Refining a nanobody against a viral nucleoside triphosphate pyrophosphohydrolase

The site on this viral nucleoside triphosphate pyrophosphohydrolase poses a problem of mixed chemistry. Two helices and the loop between them set greasy side chains beside acidic and basic ones, so a binder must balance covering nonpolar surface against satisfying charges and backbone groups. The binder is a 113-residue nanobody, with three binding loops called CDR1, CDR2 and CDR3. Every structure and every shift in binding here is computed, and none is measured.

Target: MKNVNHRLQELSRRSDTSTEFAFLKAVEEMGELAKAINQPYRCDEPDISEAADAIIALQDFIYKRLREFGHSEEEIANNYDSLVNSKANKWETYL

Starting design: DVQLQASGGGSVQAGGSLRLSCVASQNLFDFYALGWYRQVPGSQRERVALIDPLGTTYAGSVEGRFTISRDNAKNSIYLQMNNLKPEDSAVYYCRARNLGEYWGQGTQVTVSS

Computed backbone of the complex, before any changes:
């Protein structure tokens, strides 16, 4: 019950916003992140907080796109983990 | 506008085989998800098989008996159905997905005991 990914997947499922909105929200949060890095005294939130918002928005995008493909929620959880782990494995090869 | 034409349905005895085809009016590379769905009267459509960038996915009830495939040169999607059972009787629809969602006309599959 403390699985953050499961919680985010459930929130994504309950959200009625579009896949494209999740993408646009991620872009907005990346802009806020850039501002927080460049102009921290002008921002209400630190850069790590804006980074977390961007991560959540991109994760919502992935969940929503996989639903559009036609996956069940159980498949989405497994597919998300496999996708991210695949990228982590690629990163490991360049260390 | 995208057109999908499904064919290959018919009547077979239990244990038999059928192959469904679906021809798209444009290149299959234009879509990021292709699939087959089925529906019995009074029920929602259920996903039978899916092809997407992650691979293929099947409903548990058809696992090991049905195979989805594609032939990009012919803009065609197939569903090979083996060891058919009476509960496989339904109208089968092909689906293509990109930013839009497109459905073929149904093709009836009837499996008798």
């Amino acid at each position: 019950m403390k699985n953050v990914n499961h919680r985010l997947q459930e929130l994504s499922r309950r959200s009625d916003t579009s896949t494209e909105f999740a993408f646009l929200k991620a872009v907005e949060e990346m802009g806020e992140l850039a501002k927080a890095i460049n102009q921290p005294y002008r921002c209400d939130e630190p850069d790590i907080s804006e980074a977390a918002d961007a991560i959540i928005a991109l994760q919502d995008f992935i969940y929503k796109r996989l639903r559009e493909f036609g996956h069940s929620e159980e498949e989405i959880a497994n597919n998300y983990d496999s996708l991210v782990n695949s990228k982590a494995n690629k990163w490991e090869t360049y260390l | 506008d995208v057109q999908l034409q499904a064919s290959g349905g018919g009547s077979v005895q239990a244990g038999g085989s059928l192959r469904l085809s679906c021809v798209a009016s444009q290149n299959l590379f234009d879509f990021y998800a292709l699939g087959w769905y089925r529906q019995v009267p009074g029920s929602q459509r259920e996903r039978v098989a899916l092809i997407d960038p992650l691979g293929t996915t099947y409903a548990g009830s058809v696992e090991g008996r049905f195979t989805i495939s594609r032939d990009n040169a012919k803009n065609s999607i197939y569903l090979q159905m083996n060891n058919l059972k009476p509960e496989d009787s339904a109208v089968y629809y092909c689906r293509a997905r990109n930013l839009g969602e497109y459905w073929g006309q149904g093709t009836q599959v009837t499996v008798s005991s």

Numbering runs sequentially along each chain, with no antibody scheme. The target's R65, L66, E68, F69, E75, N79 and L83 lie in helices, and its G70 and H71 in the loop. In the starting model, all three CDRs meet the target, and the binder's framework residue R47 adds a hydrogen bond to the target's G70 backbone and a salt bridge with its E75. Each candidate is made from the best design so far, and its changes are always in the binder.

1. R97F replaces a CDR3 arginine that rests against the target's E68 and forms a salt bridge with it. Carrying R97F, the binder is predicted to interact more strongly with the target than the starting design does. The new ring lies against the target's E68 and F69, and this close-fitting nonpolar contact is probably worth more than a charge pair that competes with water. R97F is carried forward.

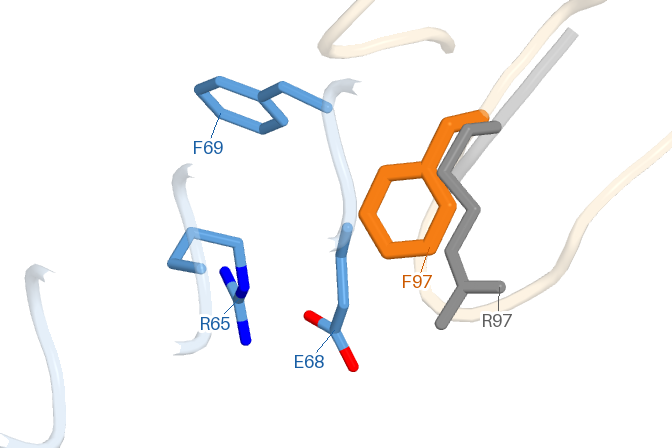
R97F beside the target's R65, E68 and F69, with the old side chain in gray, the new one in orange and target residues in blue. Dashes in these pictures mark polar contacts in a single prediction; the text follows the consensus of the predictions, so the two can differ.

2. R95I alters a CDR3 arginine that hydrogen-bonds to the backbone of the target's E68 and F69. When it is introduced, predicted binding declines steeply, and the complex cannot be modelled reliably. Isoleucine has no side-chain donor, so it likely leaves the carbonyls at this helix end without a partner. R95 stays.

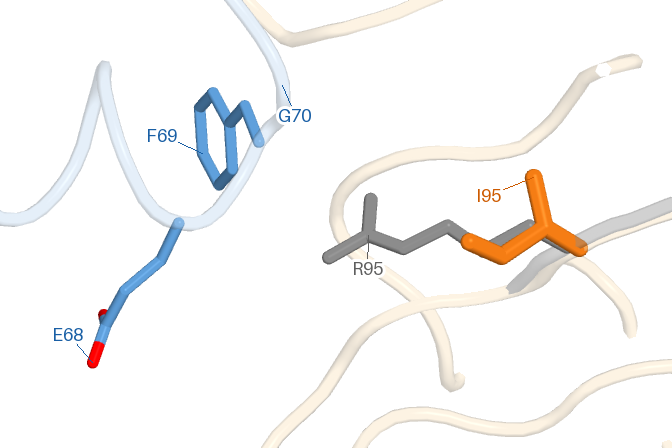
R95I overlaid on the earlier design's pose, with the target's E68, F69 and G70.

3. F97S removes the ring that covers the target's E68 and F69. Predicted binding with F97S worsens greatly, and no dependable arrangement emerges. Serine is presumably too small to supply either the ring's packing or the original salt bridge. F97 is retained.

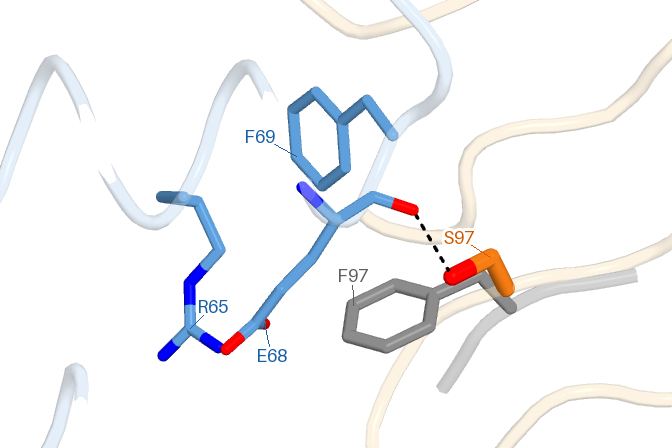
F97S with the target's R65, E68 and F69.

4. Y32T, R95I and F97H come together. Y32, in CDR1, now leans only on the target's F69, while R95 holds the target's backbone and F97 covers its E68 and F69. Relative to the best design so far, the candidate is predicted to be a far poorer binder, and its placement is uncertain. R95I alone has a similar effect, so little can be learned about the other two changes. None is kept.

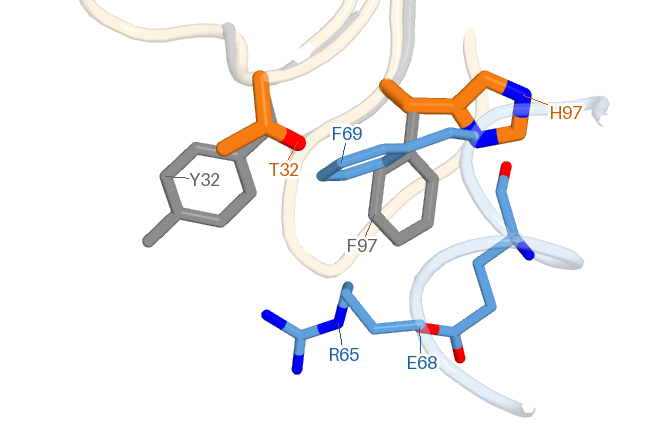
F97H and Y32T overlaid on the earlier design's pose, near the target's R65, E68 and F69.

5. F97E puts an acid in place of the ring against the target's E68 and F69. The computed interaction is much weaker than that of the best design so far, with no trustworthy pose. Glutamate gives up the aromatic surface and would probably be repelled by E68. The change is dropped.

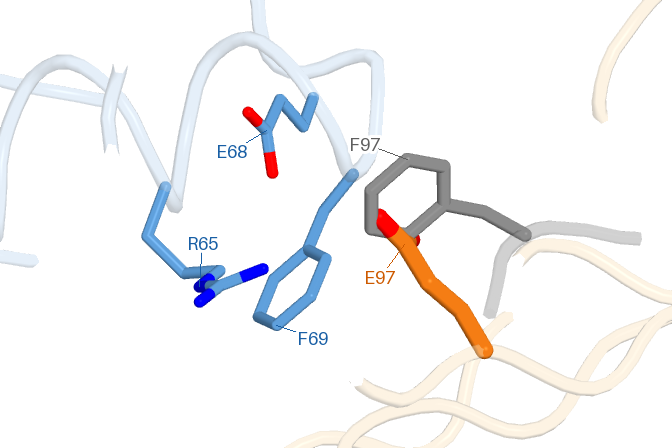
F97E with the target's R65, E68 and F69.

6. A33L, L50F and R95F enlarge or replace three contacts. A33, in CDR1, touches the target's F69; L50, in CDR2, spans its F69, G70 and H71; and R95 bonds to its backbone. When all three are introduced, predicted binding falls sharply, and the binder finds no convincing position. Lost hydrogen bonds and crowding around F69 are both plausible, but cannot be separated. The candidate is set aside.

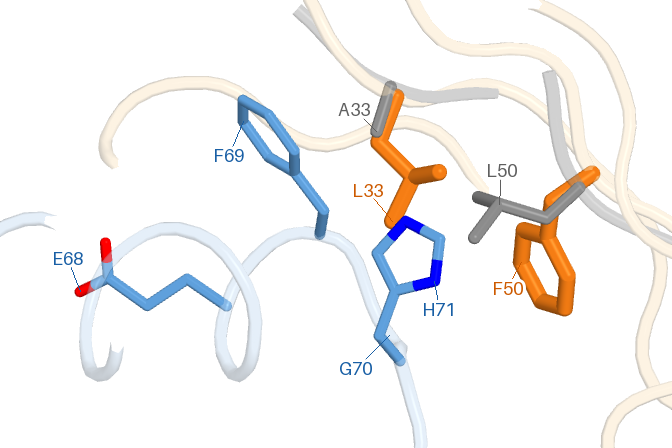
L50F and A33L overlaid on the earlier design's pose, with the target's E68, F69, G70 and H71.

7. F97W offers a larger ring where phenylalanine meets the target's E68 and F69. Modelled binding worsens markedly, and no reliable complex is obtained. Being aromatic is evidently not enough, and the indole may be too broad for the space. F97 stays.

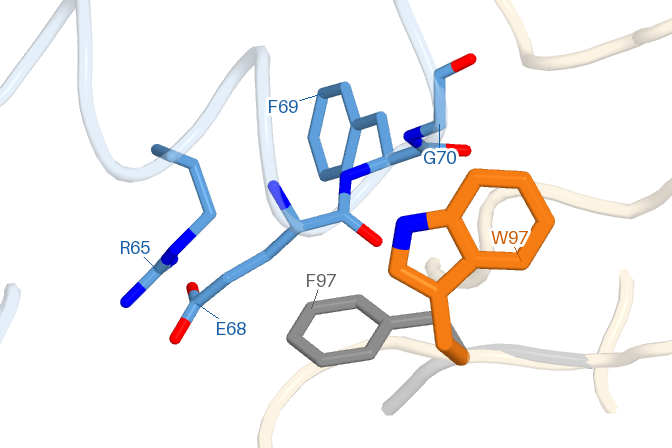
F97W overlaid on the earlier design's pose, with the target's R65, E68, F69 and G70.

8. Y32Q, P53I and G100R alter one residue in each CDR. Y32 and P53 both touch the target's F69, and G100 has no lasting contact. Relative to the best design so far, they make a better predicted binder. Q32 still rests on F69, neither I53 nor R100 engages the target consistently, and the binder's T57 gains a contact with the target's H71. Replacing proline may let CDR2 settle differently, but the contacts do not clearly explain the gain or single out one change. All three are carried forward.

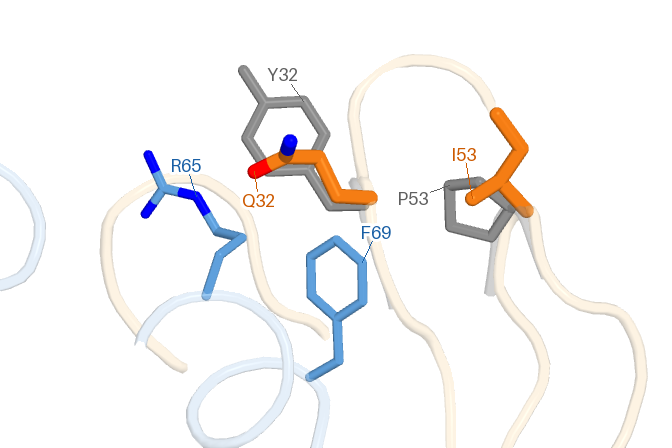
Y32Q and P53I near the target's R65 and F69.

9. L99V shortens a CDR3 leucine that only grazes the target's E20 and R65. Carrying it, the binder forms a predicted interaction that roughly matches that of the best design so far. V99 makes no persistent contact, suggesting that the leucine's glancing touch contributes little. L99 is left in place.

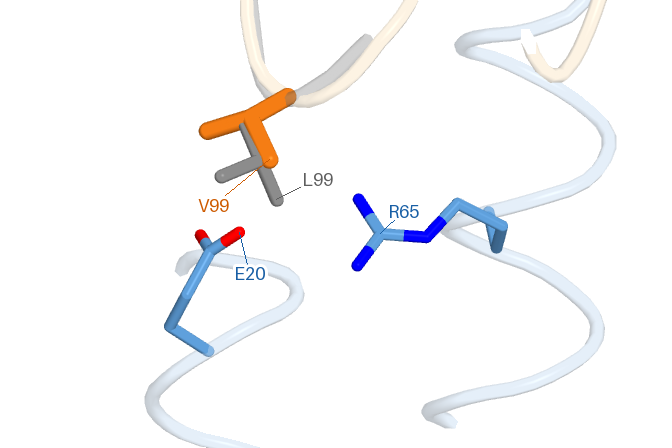
L99V with the target's E20 and R65.

10. L50E, L54F and L99K replace three leucines. L50 lies across the target's F69, G70 and H71, L54 in CDR2 touches its N79, and L99 brushes its E20 and R65. With these introduced, predicted binding declines greatly. F54 reaches the target's L66, H71 and N79, but E50 only skims the loop, K99 has no stable contact, and the binder's T57 leaves the target's H71 and E75. Trading leucine's packing at position 50 for a charge is a likely cost, though it is not isolated here. None is kept.

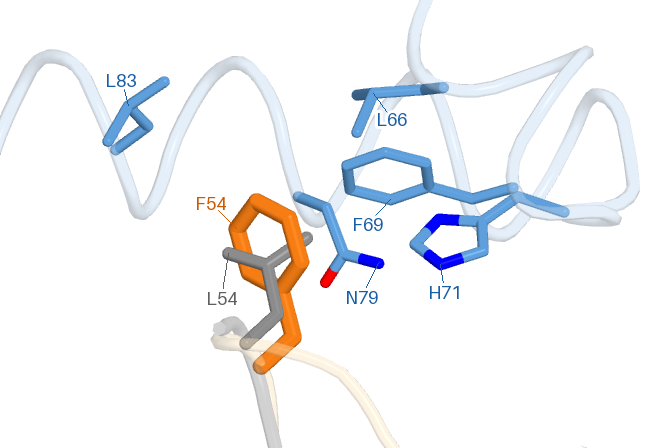
L54F among the target's L66, F69, H71, N79 and L83.

11. D52Q lengthens and neutralizes a CDR2 aspartate that sits against the target's F69 and hydrogen-bonds to its H71. Predicted binding worsens severely, and the binder cannot be placed with confidence. Glutamine can also form hydrogen bonds, but its extra carbon may carry the polar group past H71 or crowd F69. The change is rejected.

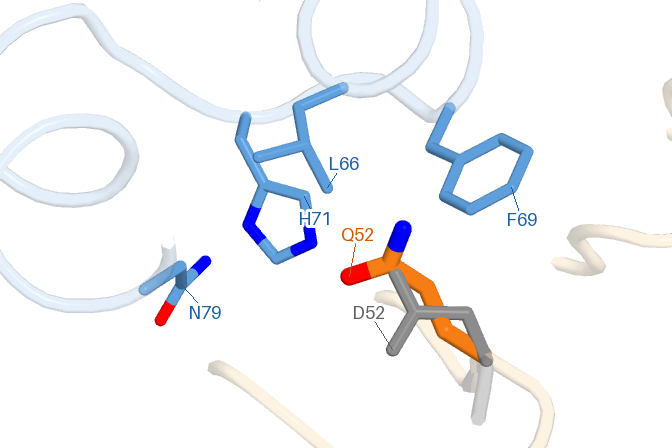
D52Q overlaid on the earlier design's pose, with the target's L66, F69, H71 and N79.

12. L50Y, R95K and F97K are combined. L50 covers the target's F69, G70 and H71, R95 bonds to its backbone, and F97 now contacts its R65 as well as E68 and F69. The result is a far poorer predicted binder, without a credible pose. Lysine keeps the charge at position 95 but lacks arginine's spread of donors; the bulkier Y50 or the lost ring could equally be responsible. All three are discarded.

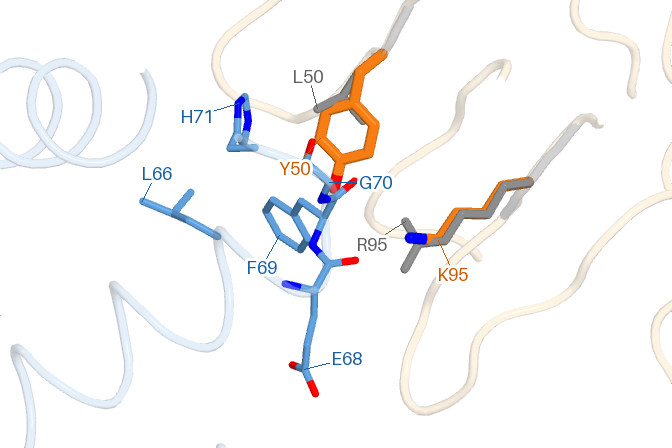
L50Y and R95K overlaid on the earlier design's pose, with the target's L66, E68, F69, G70 and H71.

13. Q32F, A33M and F97W add bulk at three positions touching the target's F69, with F97 also meeting its R65 and E68. Carrying them, the binder has a much weaker computed interaction. F32 makes no regular contact, M33 touches F69, and W97 keeps R65 and F69 but loses E68. The binder's Y37 gains a hydrogen bond to the F69 backbone, and its I53 and L54 reach the target's L83 and L66, respectively. However, its R47 and R95 lose their bonds to the G70 and F69 backbone, and L50 lifts off G70. The bulk probably displaces the binder from these anchors, and the candidate is dropped.

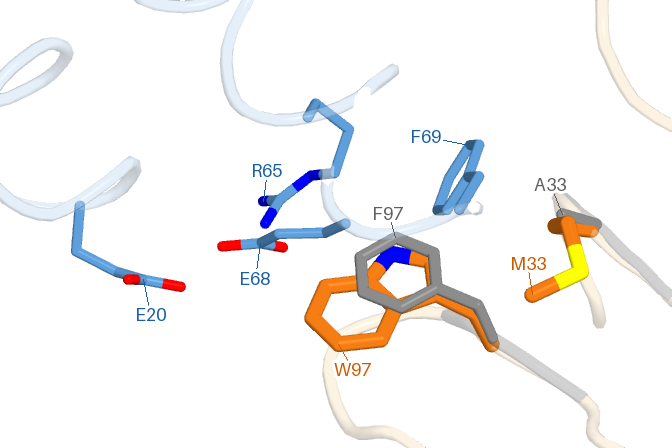
F97W and A33M with the target's E20, R65, E68 and F69, the old binder overlaid on the new pose.

14. D52Y, L54R and F97L affect the hydrogen bond to the target's H71, the contact with its N79, and the ring against its R65, E68 and F69, respectively. When they are introduced, predicted binding drops steeply, leaving the pose unresolved. Tyrosine may overfill position 52, as glutamine seems to, but any of the three could contribute. None is adopted.

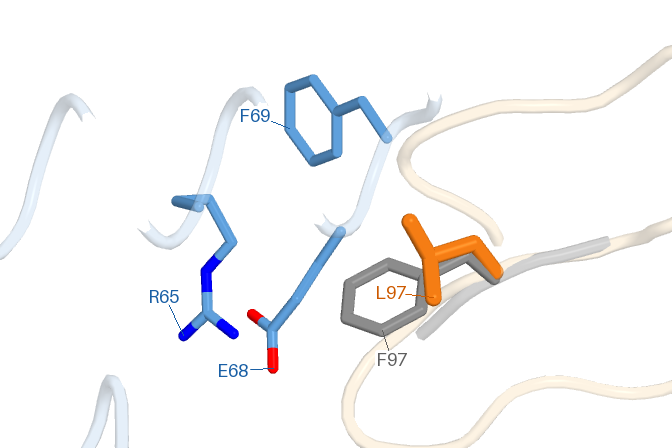
F97L overlaid on the earlier design's pose, with the target's R65, E68 and F69.

15. L54K, F97N and L99F replace the leucine on the target's N79, the ring on its R65, E68 and F69, and the leucine grazing its E20 and R65. Predicted binding worsens greatly, and the model gives no firm placement. A small polar residue at position 97 recalls F97S and may suffice to explain this. The best design so far is unchanged.

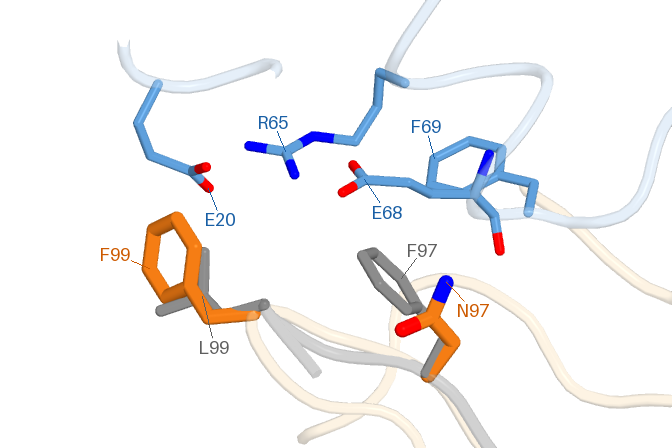
F97N and L99F overlaid on the earlier design's pose, with the target's E20, R65, E68 and F69.

16. F97R restores the original arginine where the ring meets the target's R65, E68 and F69. Relative to the best design so far, it makes a poorer predicted binder. R97 again rests on E68 and pairs with its charge, but misses F69 and sits close to the positive R65. Repulsion and lost packing likely outweigh the salt bridge. F97 is retained.

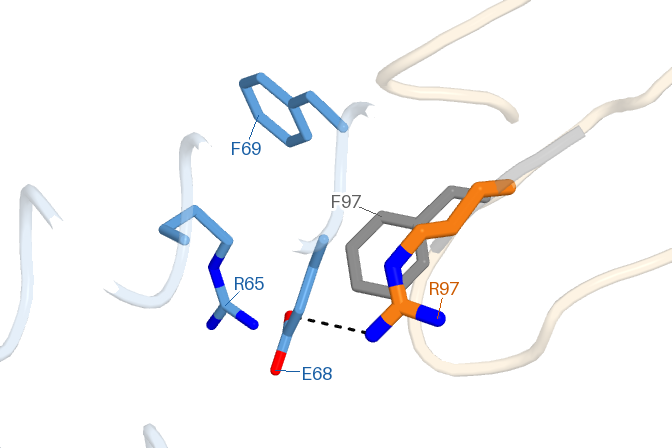
F97R with the target's R65, E68 and F69.

17. L28V, D52T and T56L come together. L28 in CDR1 and T56 in CDR2 have no consistent target contact, while D52 touches the target's F69 and hydrogen-bonds to its H71. Carrying them, the binder forms a stronger predicted interaction than the best design so far. T52 preserves both contacts and also packs against H71, while V28 and L56 still have no regular partner. The binder's I53 now reaches the target's L83, and its L54 adds L66 and H71. A short, neutral hydrogen-bonding residue may let CDR2 sit closer, although D52T is not tested alone. All three are carried forward.

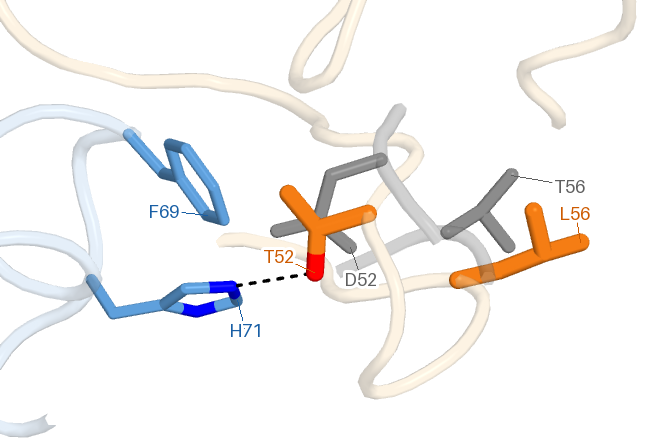
D52T and T56L with the target's F69 and H71.

18. L50T shortens the leucine lying across the target's F69, G70 and H71. When it is introduced, predicted binding declines sharply. T50 makes only faint contact with F69 and H71 and none with G70, so it probably lacks the nonpolar reach to cover this loop. L50 stays.

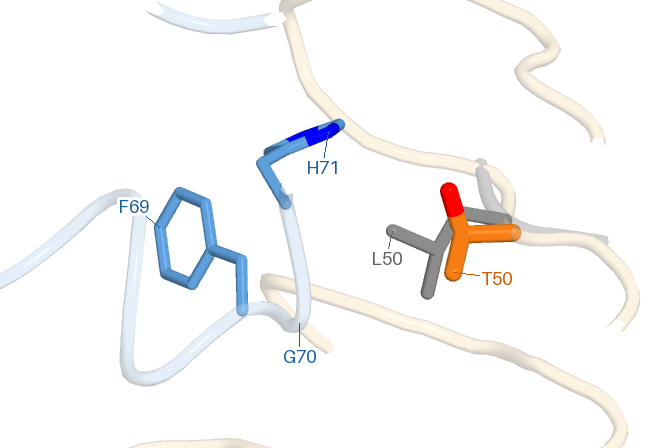
L50T with the target's F69, G70 and H71.

The best design overall is candidate 17, which carries L28V, Y32Q, D52T, P53I, T56L, R97F and G100R. It is predicted to bind far better than the starting design, and its interface is modelled with confidence.

Final design: DVQLQASGGGSVQAGGSLRLSCVASQNVFDFQALGWYRQVPGSQRERVALITILGLTYAGSVEGRFTISRDNAKNSIYLQMNNLKPEDSAVYYCRAFNLREYWGQGTQVTVSS

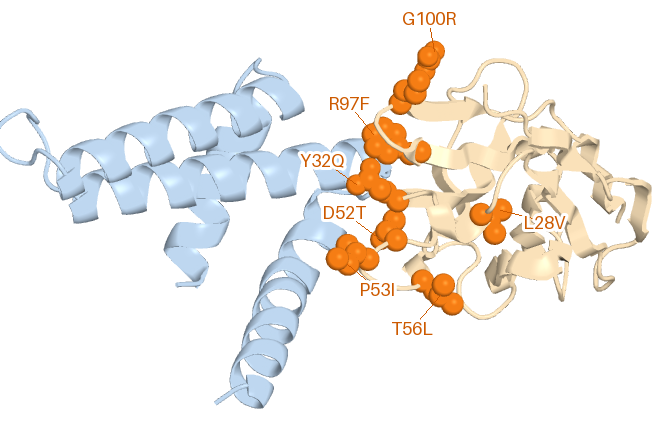
The whole final complex, with the target in pale blue, the binder in pale orange and side chains that differ from the start as orange spheres.

The predictions favor a binder that closely surrounds the target's F69 and holds the neighboring backbone. Binder positions 32, 33, 50, 52 and 97 form that surround. Phenylalanine is preferred at 97, leucine at 50, and a short side chain able to hydrogen-bond with the target's H71, such as threonine, at 52. Arginine at 95 anchors the backbone of the target's E68 and F69, and the framework arginine at 47, which is not varied, secures its G70 and E75. In the favored model, the binder's I53 and L54 extend nonpolar contact to the target's L83 and L66, and its T57 meets E75, though their separate contributions are unknown.

The predictions argue against removing the hydrogen-bond donors at 95, shortening the leucine at 50, lengthening the side chain at 52, or adding bulk at several positions around the target's F69 at once. At 97 they disfavor a small polar residue, an oversized ring and either charge, since the target presents both R65 and E68 there.